Q: The target is mannose-6-phosphate isomerase from Limosilactobacillus fermentum: MDMQVDEVVIPAATSFTWDDTSQNLILIVLAGHLFFNDQVAGPDQTLVVPAGQTTTLTVDGQEALHALLMVHQAPTMLAAPLLGC

The starting antibody Fv, numbered sequentially along each chain, is: VH: EVQLVQSGAEVKKPGASVKVSCKASGYTFTDHFMHWVRQAPGQGLEWIGYINPPLDTTTYARKFQGRVTMTADTSTSTVYMELSSLRSEDTAVYYCARQASQTTVELAYWGQGTLVTVSS VL: DVQVTQSPSSLSASVGDRVTITCRSSQSVKDTNGKSYLSWYLHKPGKAPQLLIYEASTRASGVPDRFSGSGSGTDFTLTISSLQPEDFATYYCQQHFEGPFTFGQGTKVEIK

Predicted structure:
């Protein structure tokens, strides 16, 4: 069972896209604010971006985003990965 | 072709407010951040803030916090910047500027500028 | 706030000279991929600013080859390899990694 965690640093006032058919994106915010579908994740919050559809995420506000990034294979169940992985 | 067309010059007295418009065309208005930058006579460029039209969120430089309000009207593809409690040092040319893309922040597209003069 | 300091504040040069302008940020403006979010602009009186260089070293579309940018993290340089008469202007660097997206104070380039 091999889980890779990467730290990412992304400038403020930018957007990026998750467009992956098989992998969920898990982001743990350390600093800054990350916006997705009318939701916001700030420091110490986690955002799960499901596989299977194109999703745009936005770094908004003053601070650059500092986050931990993980990817998790999606078994077609969109609700499962955050708690059981 | 991306175009940013700003409202005309304004003359104001100290203590008043000014609202400058920036009408955008040639792109999908809600896809891009819009920034405001000013230049006072004999001074350098000064960043004021930005608005993110799809989220209707704003971010302002600390110096302008409490005096500046940015709004967007998606039906007219227009961004507004209102500066209140004007002082003589707010005399400047005000520019709107759009980022080159959603994923980059460099200011590639600029309006023609709006001169705001604050005098007693 | 990230401070951005430009040097020199002005310079005089002849057509054909090599001109070098520096910009220093008080904090790193580098992302995880090693990109540095530092831009250079040209500004002439009565005109809007014009983007020259972004991501420290990438020329914007239509910008002549004589303009080049270098540096990473906190220390950056704009070089004009052979100054032309149309290059008489004020040059600004800007960091755009996080807010406030501060500009340097500007460098006025005067043709002798």
């Amino acid at each position: 069972m091999d889980m890779q965690v990467d730290e990412v640093v992304i400038p403020a006032a930018t957007s990026f896209t998750w467009d992956d058919t098989s992998q969920n994106l898990i982001l743990i915010v350390l600093a800054g604010h990350l916006f997705f579908n009318d939701q916001v994740a700030g420091p110490d919050q986690t955002l799960v971006v499901p596989a299977g559809q194109t999703t745009t995420l936005t770094v908004d506000g003053q601070e650059a985003l500092h986050a931990l990034l993980m990817v998790h294979q999606a078994p077609t169940m969109l609700a499962a990965p955050l708690l059981g992985c | 072709e991306v175009q940013l067309v700003q409202s005309g010059a304004e003359v104001k007295k100290p203590g008043a407010s000014v609202k400058v418009s920036c009408k955008a065309s040639g792109y999908t208005f809600t896809d891009h951040f819009m920034h405001w930058v000013r230049q006072a006579p004999g001074q350098g460029l000064e960043w004021i803030g930005y608005i993110n039209p799809p989220l209707d969120t704003t971010t302002y430089a600390r110096k302008f916090q409490g005096r500046v309000t940015m709004t967007a009207d998606t039906s007219t593809s227009t961004v507004y910047m209102e500066l209140s409690s004007l002082r003589s040092e707010d005399t400047a040319v005000y520019y709107c500027a759009r980022q080159a893309s959603q994923t980059t922040v460099e200011l590639a597209y600029w309006g023609q500028g709006t001169l705001v003069t604050v005098s007693s | 706030d990230v401070q951005v300091t430009q040097s020199p504040s002005s310079l005089s040069a002849s057509v054909g000279d090599r001109v070098t302008i520096t910009c220093r940020s008080s904090q790193s403006v580098k992302d995880t991929n090693g990109k540095s979010y530092l831009s250079w602009y040209l500004h002439k009186p009565g005109k809007a600013p014009q983007l020259l260089i972004y991501e420290a070293s990438t020329r914007a579309s239509g910008v002549p080859d004589r303009f080049s940018g270098s540096g990473s993290g906190t220390d950056f340089t704009l070089t004009i390899s052979s100054l032309q008469p149309e290059d008489f202007a004020t040059y600004y660097c800007q960091q755009h990694f996080e807010g406030p997206f501060t500009f340097g104070q500007g460098t006025k380039v005067e043709i002798k």

A: All structures and binding changes here are computed predictions, not laboratory measurements.

Q: Heavy Val105 rests against target Ala13, while light Thr32 touches target Val8 and hydrogen-bonds to Val9. What is the expected effect of heavy Val105Thr with light Thr32Ser?

A: They are expected to enhance binding, and this design becomes the incumbent, the base for further substitutions. The contacts persist, the smaller serine also packs against target Val9, and heavy Phe33 reaches target Asp60. A closer fit may help, though neither substitution can be credited alone.

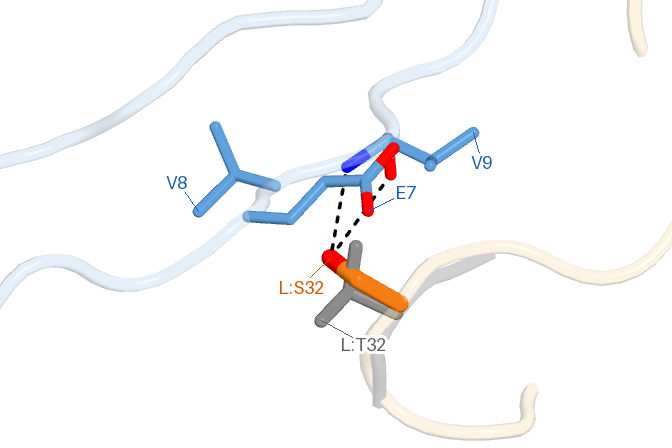
Light Thr32Ser, old side chain gray and new orange, beside target Glu7, Val8 and Val9 in blue. Here and below, any dashes link polar atoms that lie close in one sampled model; the discussion ignores those that don't recur across predictions.

Q: Light His96 and Pro100 graze target Pro11 and Gln62, respectively. Could light His96Phe with Pro100His weaken the interaction?

A: Yes, it likely weakens it greatly. No reliable pose emerges, and such faint original contacts don't explain why. Losing proline may reshape the loop.

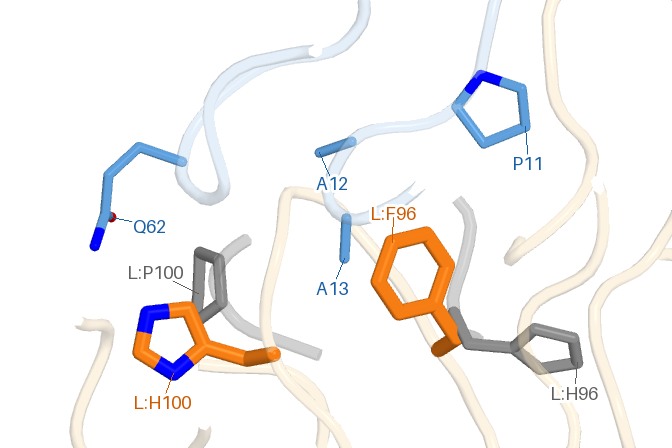
Light His96Phe and Pro100His near target Pro11 and Gln62.

Q: Heavy Phe33 touches target Ala13, Thr58 and Asp60; heavy Tyr50 touches Ala13 and hydrogen-bonds to Asp60 and Gly61; light Tyr37 meets target Pro11. Any benefit from heavy Phe33Met and Tyr50Gln with light Tyr37Phe?

A: None; they are a large predicted liability. Light Phe37 keeps its contact, but heavy Met33 holds only target Ala13 and heavy Gln50 hardly engages. Neighboring hydrogen bonds to target Asp60 and Gln62 vanish, suggesting the heavy-chain rings support that network.

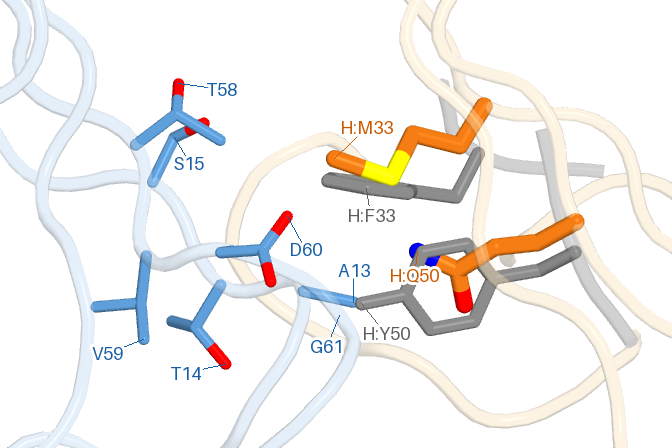
Heavy Phe33Met and Tyr50Gln near target Ala13, Thr58, Asp60 and Gly61.

Q: Heavy Asn52 hydrogen-bonds to target Asp60, and light Gly99 pairs backbones with target Gln62. Are heavy Asn52Glu and light Gly99Asp likely to reinforce the interaction?

A: No, it is likely severely undermined, with no dependable pose. The added acids may be repelled by target Asp60 and Glu63.

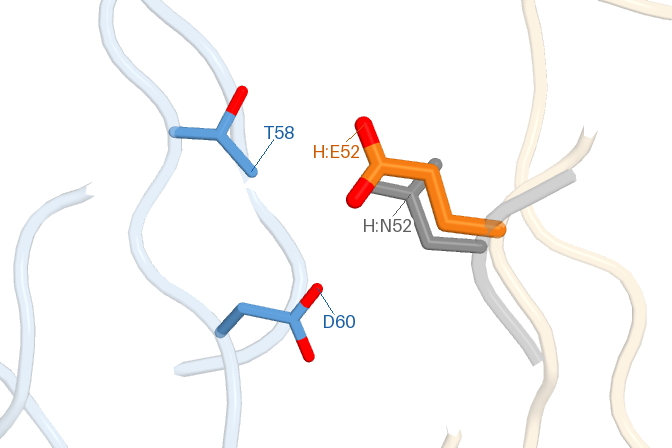
Heavy Asn52Glu, overlaid on the earlier pose, near target Thr58 and Asp60.

Q: The next step is heavy Phe33Gly with Leu55Phe, replacing the ring against target Ala13, Thr58 and Asp60 and the leucine against target Phe35. Is it true that recognition would suffer?

A: True, predicted recognition is badly impaired. Neither new residue keeps a stable contact, and nearby bonds to target Asp60 and Gln62 disappear. Glycine probably leaves a hollow that the new ring cannot fill.

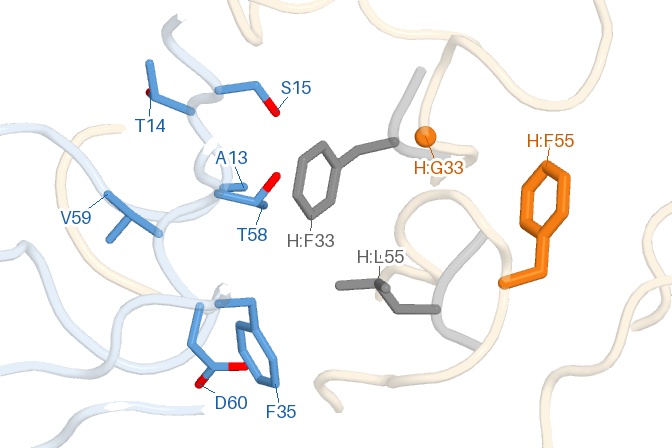
Heavy Phe33Gly and Leu55Phe near target Ala13, Phe35, Thr58 and Asp60.

Q: Light Ser32 lies against target Val8 and hydrogen-bonds to Val9, and light Tyr37 meets target Pro11. If we make light Ser32Ile and Tyr37Phe, do we lose affinity?

A: Yes, predicted affinity falls. Phenylalanine keeps the proline contact, but isoleucine only skims the target strand and loses the hydrogen bonds. Its branched, nonpolar side chain may hold the loop away.

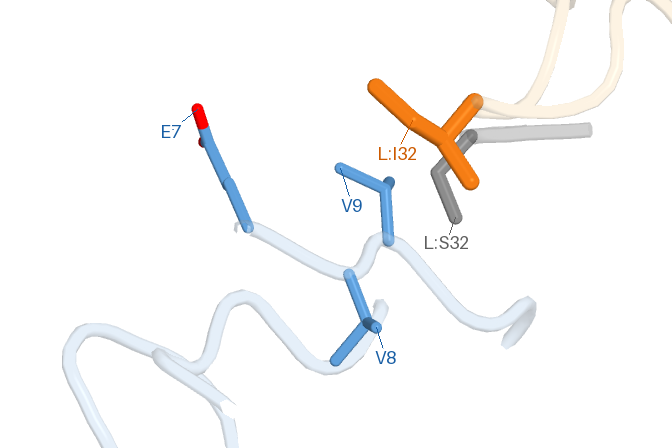
Light Ser32Ile beside target Glu7, Val8 and Val9.

Q: Heavy Thr105 touches target Ala13, and light Gly99 bonds to the backbone of target Gln62. What should heavy Thr105Tyr with light Gly99Pro do?

A: They are expected to diminish binding. The pose changes, putting the tyrosine at target Asp60 and Gln62 and the proline at target Phe35. Tyrosine's bulk or proline's missing backbone NH could disfavor the original arrangement.

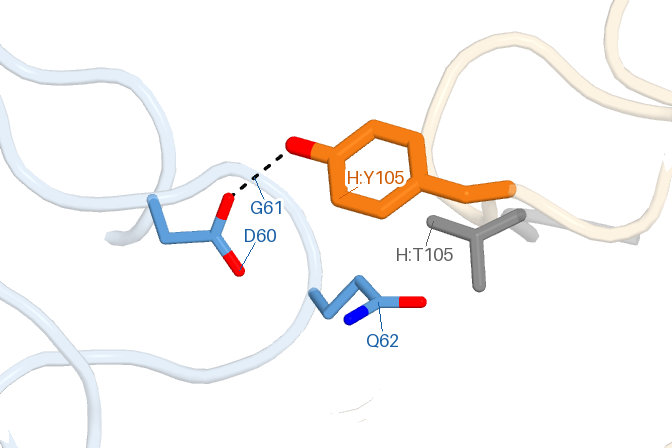
Heavy Thr105Tyr near target Asp60, Gly61 and Gln62, with the old binder overlaid on the new pose.

Q: Heavy Gln99 hydrogen-bonds to the target backbone at Ala13, as light Ser32 does at Val9. Could heavy Gln99Met with light Ser32Phe weaken binding?

A: Yes, a sharp weakening is predicted. Methionine packs against target Ala13, and phenylalanine against target Val8 and Ile10, keeping the backbone pairing with Val9. Both side-chain hydrogen bonds go, and nonpolar contact apparently cannot compensate.

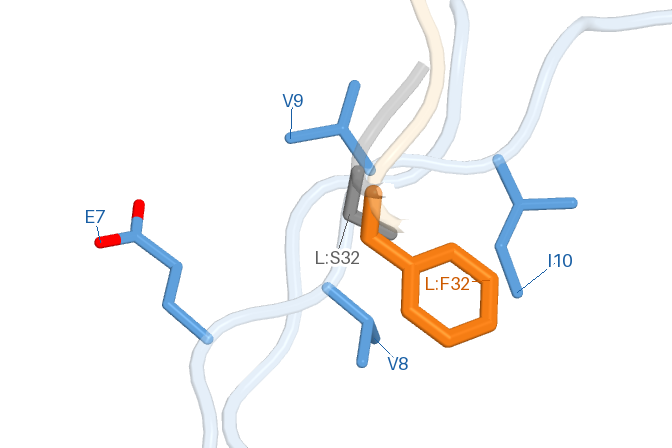
Light Ser32Phe beside target Val8, Val9 and Ile10.

Q: Heavy Phe33 covers target Ala13, Thr58 and Asp60, while heavy Asn52 and Gln99 bond to target Asp60 and Ala13, respectively. Any benefit from heavy Phe33Asn, Asn52Tyr and Gln99Met?

A: None; the modelled cost is large, and the pose is uncertain. Removing the ring and both polar partners together probably strips too much from this patch.

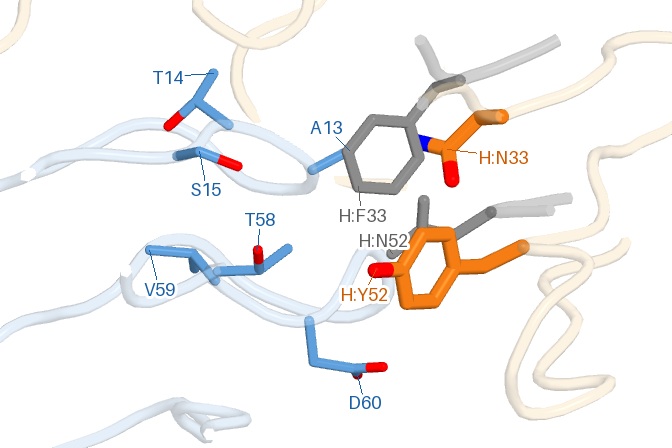
Heavy Phe33Asn and Asn52Tyr near target Ala13, Thr58 and Asp60.

Q: Heavy Thr59 sits against target Gly61 and Gln62, and light Ser32 against target Val8 and Val9. Would heavy Thr59Leu with light Ser32Pro reinforce the interaction?

A: No, it is likely greatly undermined, and no convincing pose forms. Proline may disrupt the backbone pairing, and leucine may fit the target loop poorly.

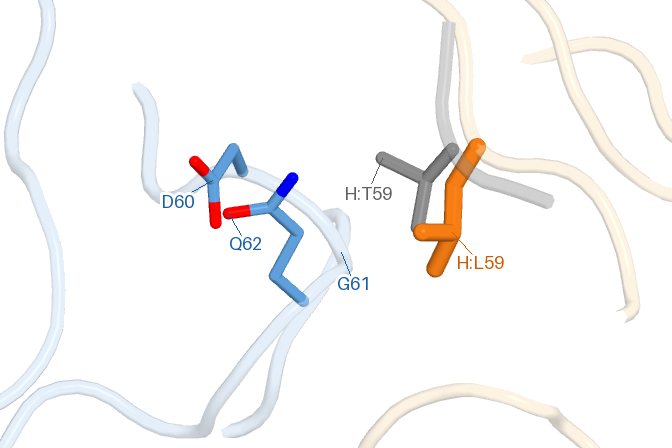
Heavy Thr59Leu near target Asp60, Gly61 and Gln62.

Q: Light Glu98 touches target Glu63 and Ala64, bonding to the latter's backbone; heavy Phe33 meets target Ala13, Thr58 and Asp60. Heavy Phe33Leu with light Glu98Asp would impair recognition: true or false?

A: True, and severely so in the prediction. The shorter aspartate keeps the bond but loses the packing, and leucine only brushes target Ala13. Heavy Asn52 and Thr57 release target Asp60, again suggesting that the ring supports its neighbors.

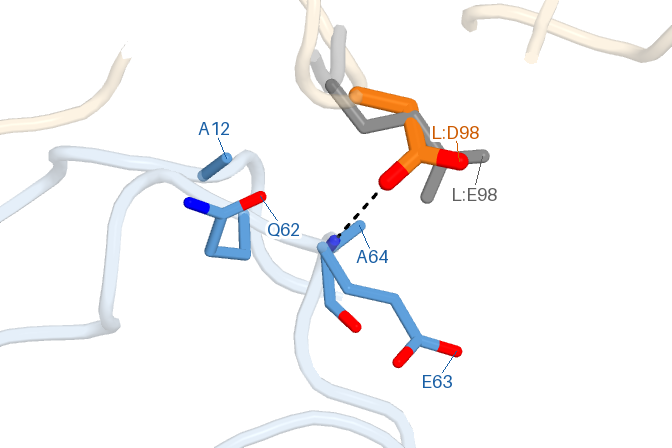
Light Glu98Asp near target Gln62, Glu63 and Ala64.

Q: Heavy Thr59 touches target Gly61 and Gln62, and light Gly99 bonds to that glutamine's backbone. With heavy Thr59Asn and light Gly99Gln, do we lose affinity?

A: Yes, computed affinity falls steeply. With no trustworthy pose, crowding around target Gln62 is only a possible explanation.

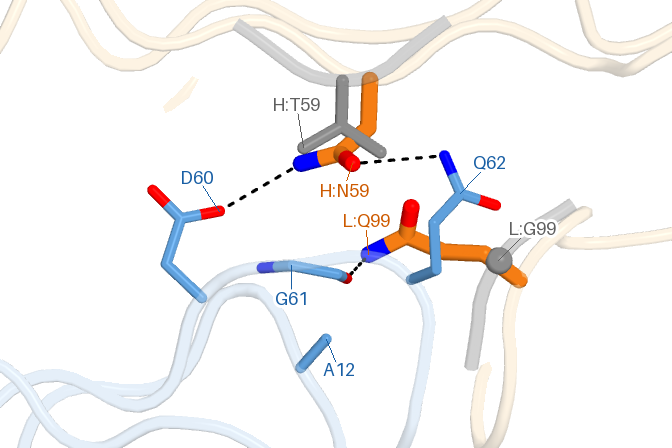
Heavy Thr59Asn and light Gly99Gln near target Gly61 and Gln62.

Q: Light Lys30 and Asp31 graze target Val9, the aspartate also Pro11. Light Phe97 contacts target Val9, Pro11 and Ala64 and pairs backbones with Ala12. What is expected from light Lys30Glu, Asp31Met and Phe97Tyr?

A: Binding is expected to diminish. Methionine takes over the phenylalanine's packing partners, while neither glutamate nor tyrosine holds a lasting contact. Losing the backbone bond to target Ala12 may contribute.

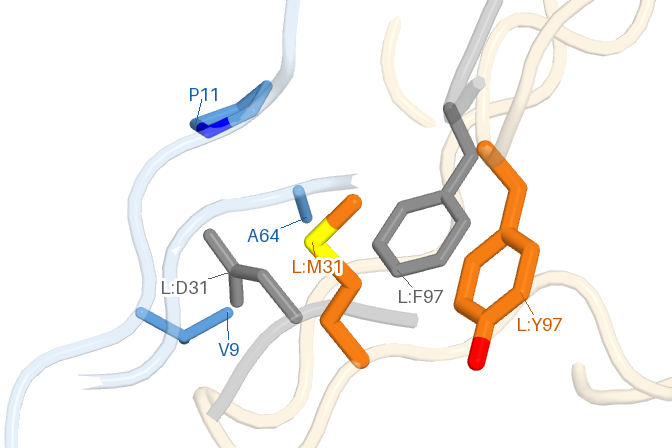
Light Asp31Met and Phe97Tyr near target Val9, Pro11 and Ala64, with the old binder overlaid on the new pose.

Q: Light Tyr37 rests on target Pro11, and light Gly99 pairs backbones with target Gln62. Could light Tyr37Met with Gly99Ala weaken the interaction?

A: Unlikely; they are predicted to strengthen it, and both enter the incumbent. Methionine keeps the proline contact, now joined by light Asp31. Alanine retains the backbone bond and adds packing against target Gln62. Its methyl may fill a small gap, though either substitution could be responsible.

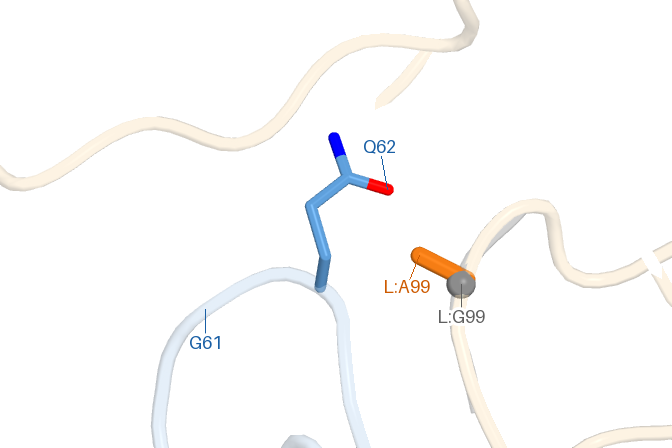
Light Gly99Ala beside target Gly61 and Gln62.

Q: Heavy Leu55 touches target Phe35, and light Ser32 holds target Val8 and Val9. Any benefit from heavy Leu55Tyr with light Ser32Asp?

A: No real benefit or harm is predicted, so the incumbent stays. Tyrosine meets target Asn37 instead. Aspartate loses serine's side-chain bond but preserves the packing and backbone pairing, which may matter more.

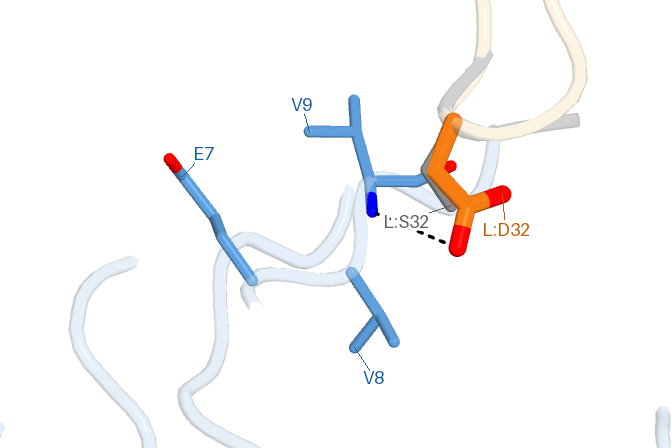
Light Ser32Asp beside target Glu7, Val8 and Val9.

Q: Heavy Pro54 has no stable contact, light Met37 leans on target Pro11, and light His96 grazes it. Are heavy Pro54Arg and light Met37Glu and His96Gly likely to reinforce the interaction?

A: Yes, reinforcement is predicted, and all three carry forward. Arginine stays free, glutamate packs against target Pro11, and glycine barely reaches it. Heavy Thr105 loses target Ala13 and light Phe97 loses target Pro11, so the contacts don't explain the gain.

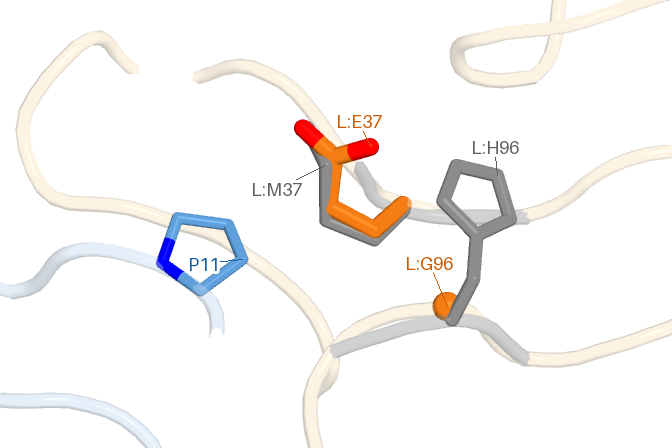
Light Met37Glu and His96Gly near target Pro11.

Q: Heavy Gln102 pairs backbones with target Ser15, and heavy Thr103 skims target Thr14 and Ser15. Is it true that heavy Gln102Ser with Thr103Tyr would impair recognition?

A: Not true; predicted recognition stays about steady, and the incumbent stands. Serine keeps the backbone bond and tyrosine remains peripheral, so these side chains probably matter little.

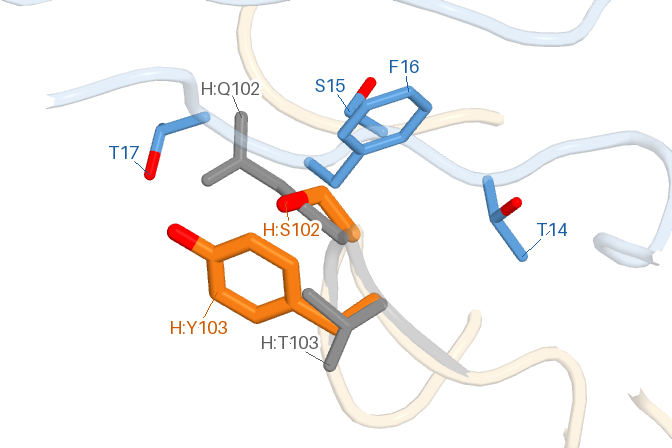
Heavy Gln102Ser and Thr103Tyr near target Thr14 and Ser15.

Q: Which design ranks best overall?

A: The one with heavy Pro54Arg and Val105Thr and light Thr32Ser, Tyr37Glu, His96Gly and Gly99Ala. It is predicted to bind far better than the start, with a confidently modelled interface: VH: EVQLVQSGAEVKKPGASVKVSCKASGYTFTDHFMHWVRQAPGQGLEWIGYINPRLDTTTYARKFQGRVTMTADTSTSTVYMELSSLRSEDTAVYYCARQASQTTTELAYWGQGTLVTVSS VL: DVQVTQSPSSLSASVGDRVTITCRSSQSVKDSNGKSELSWYLHKPGKAPQLLIYEASTRASGVPDRFSGSGSGTDFTLTISSLQPEDFATYYCQQGFEAPFTFGQGTKVEIK

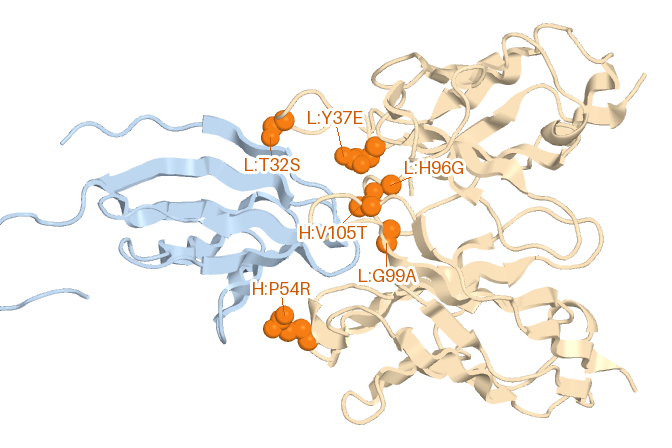
The final complex, target pale blue and binder pale orange, with side chains that differ from the start as orange spheres.

Q: What does this target want from a binder?

A: On the heavy chain, the predictions favor aromatic Phe33 and Tyr50 over target Ala13, neutral hydrogen-bond donors Asn52 and Thr57 at target Asp60, compact Thr59 beside target Gly61 and Gln62, and polar Gln99 at the backbone of target Ala13.

On the light chain, they favor a small polar residue at 32 that pairs backbones with target Val9, Phe97 and Glu98 around target Ala64, and a small residue such as alanine at 99 against target Gln62. Light position 37 meets target Pro11 without needing a ring.

The predictions disfavor designs that replace heavy Phe33, put an acid beside target Asp60, place isoleucine, phenylalanine or proline at light 32, or go larger than alanine at light 99. Every step combines substitutions, so each single-position preference remains an inference.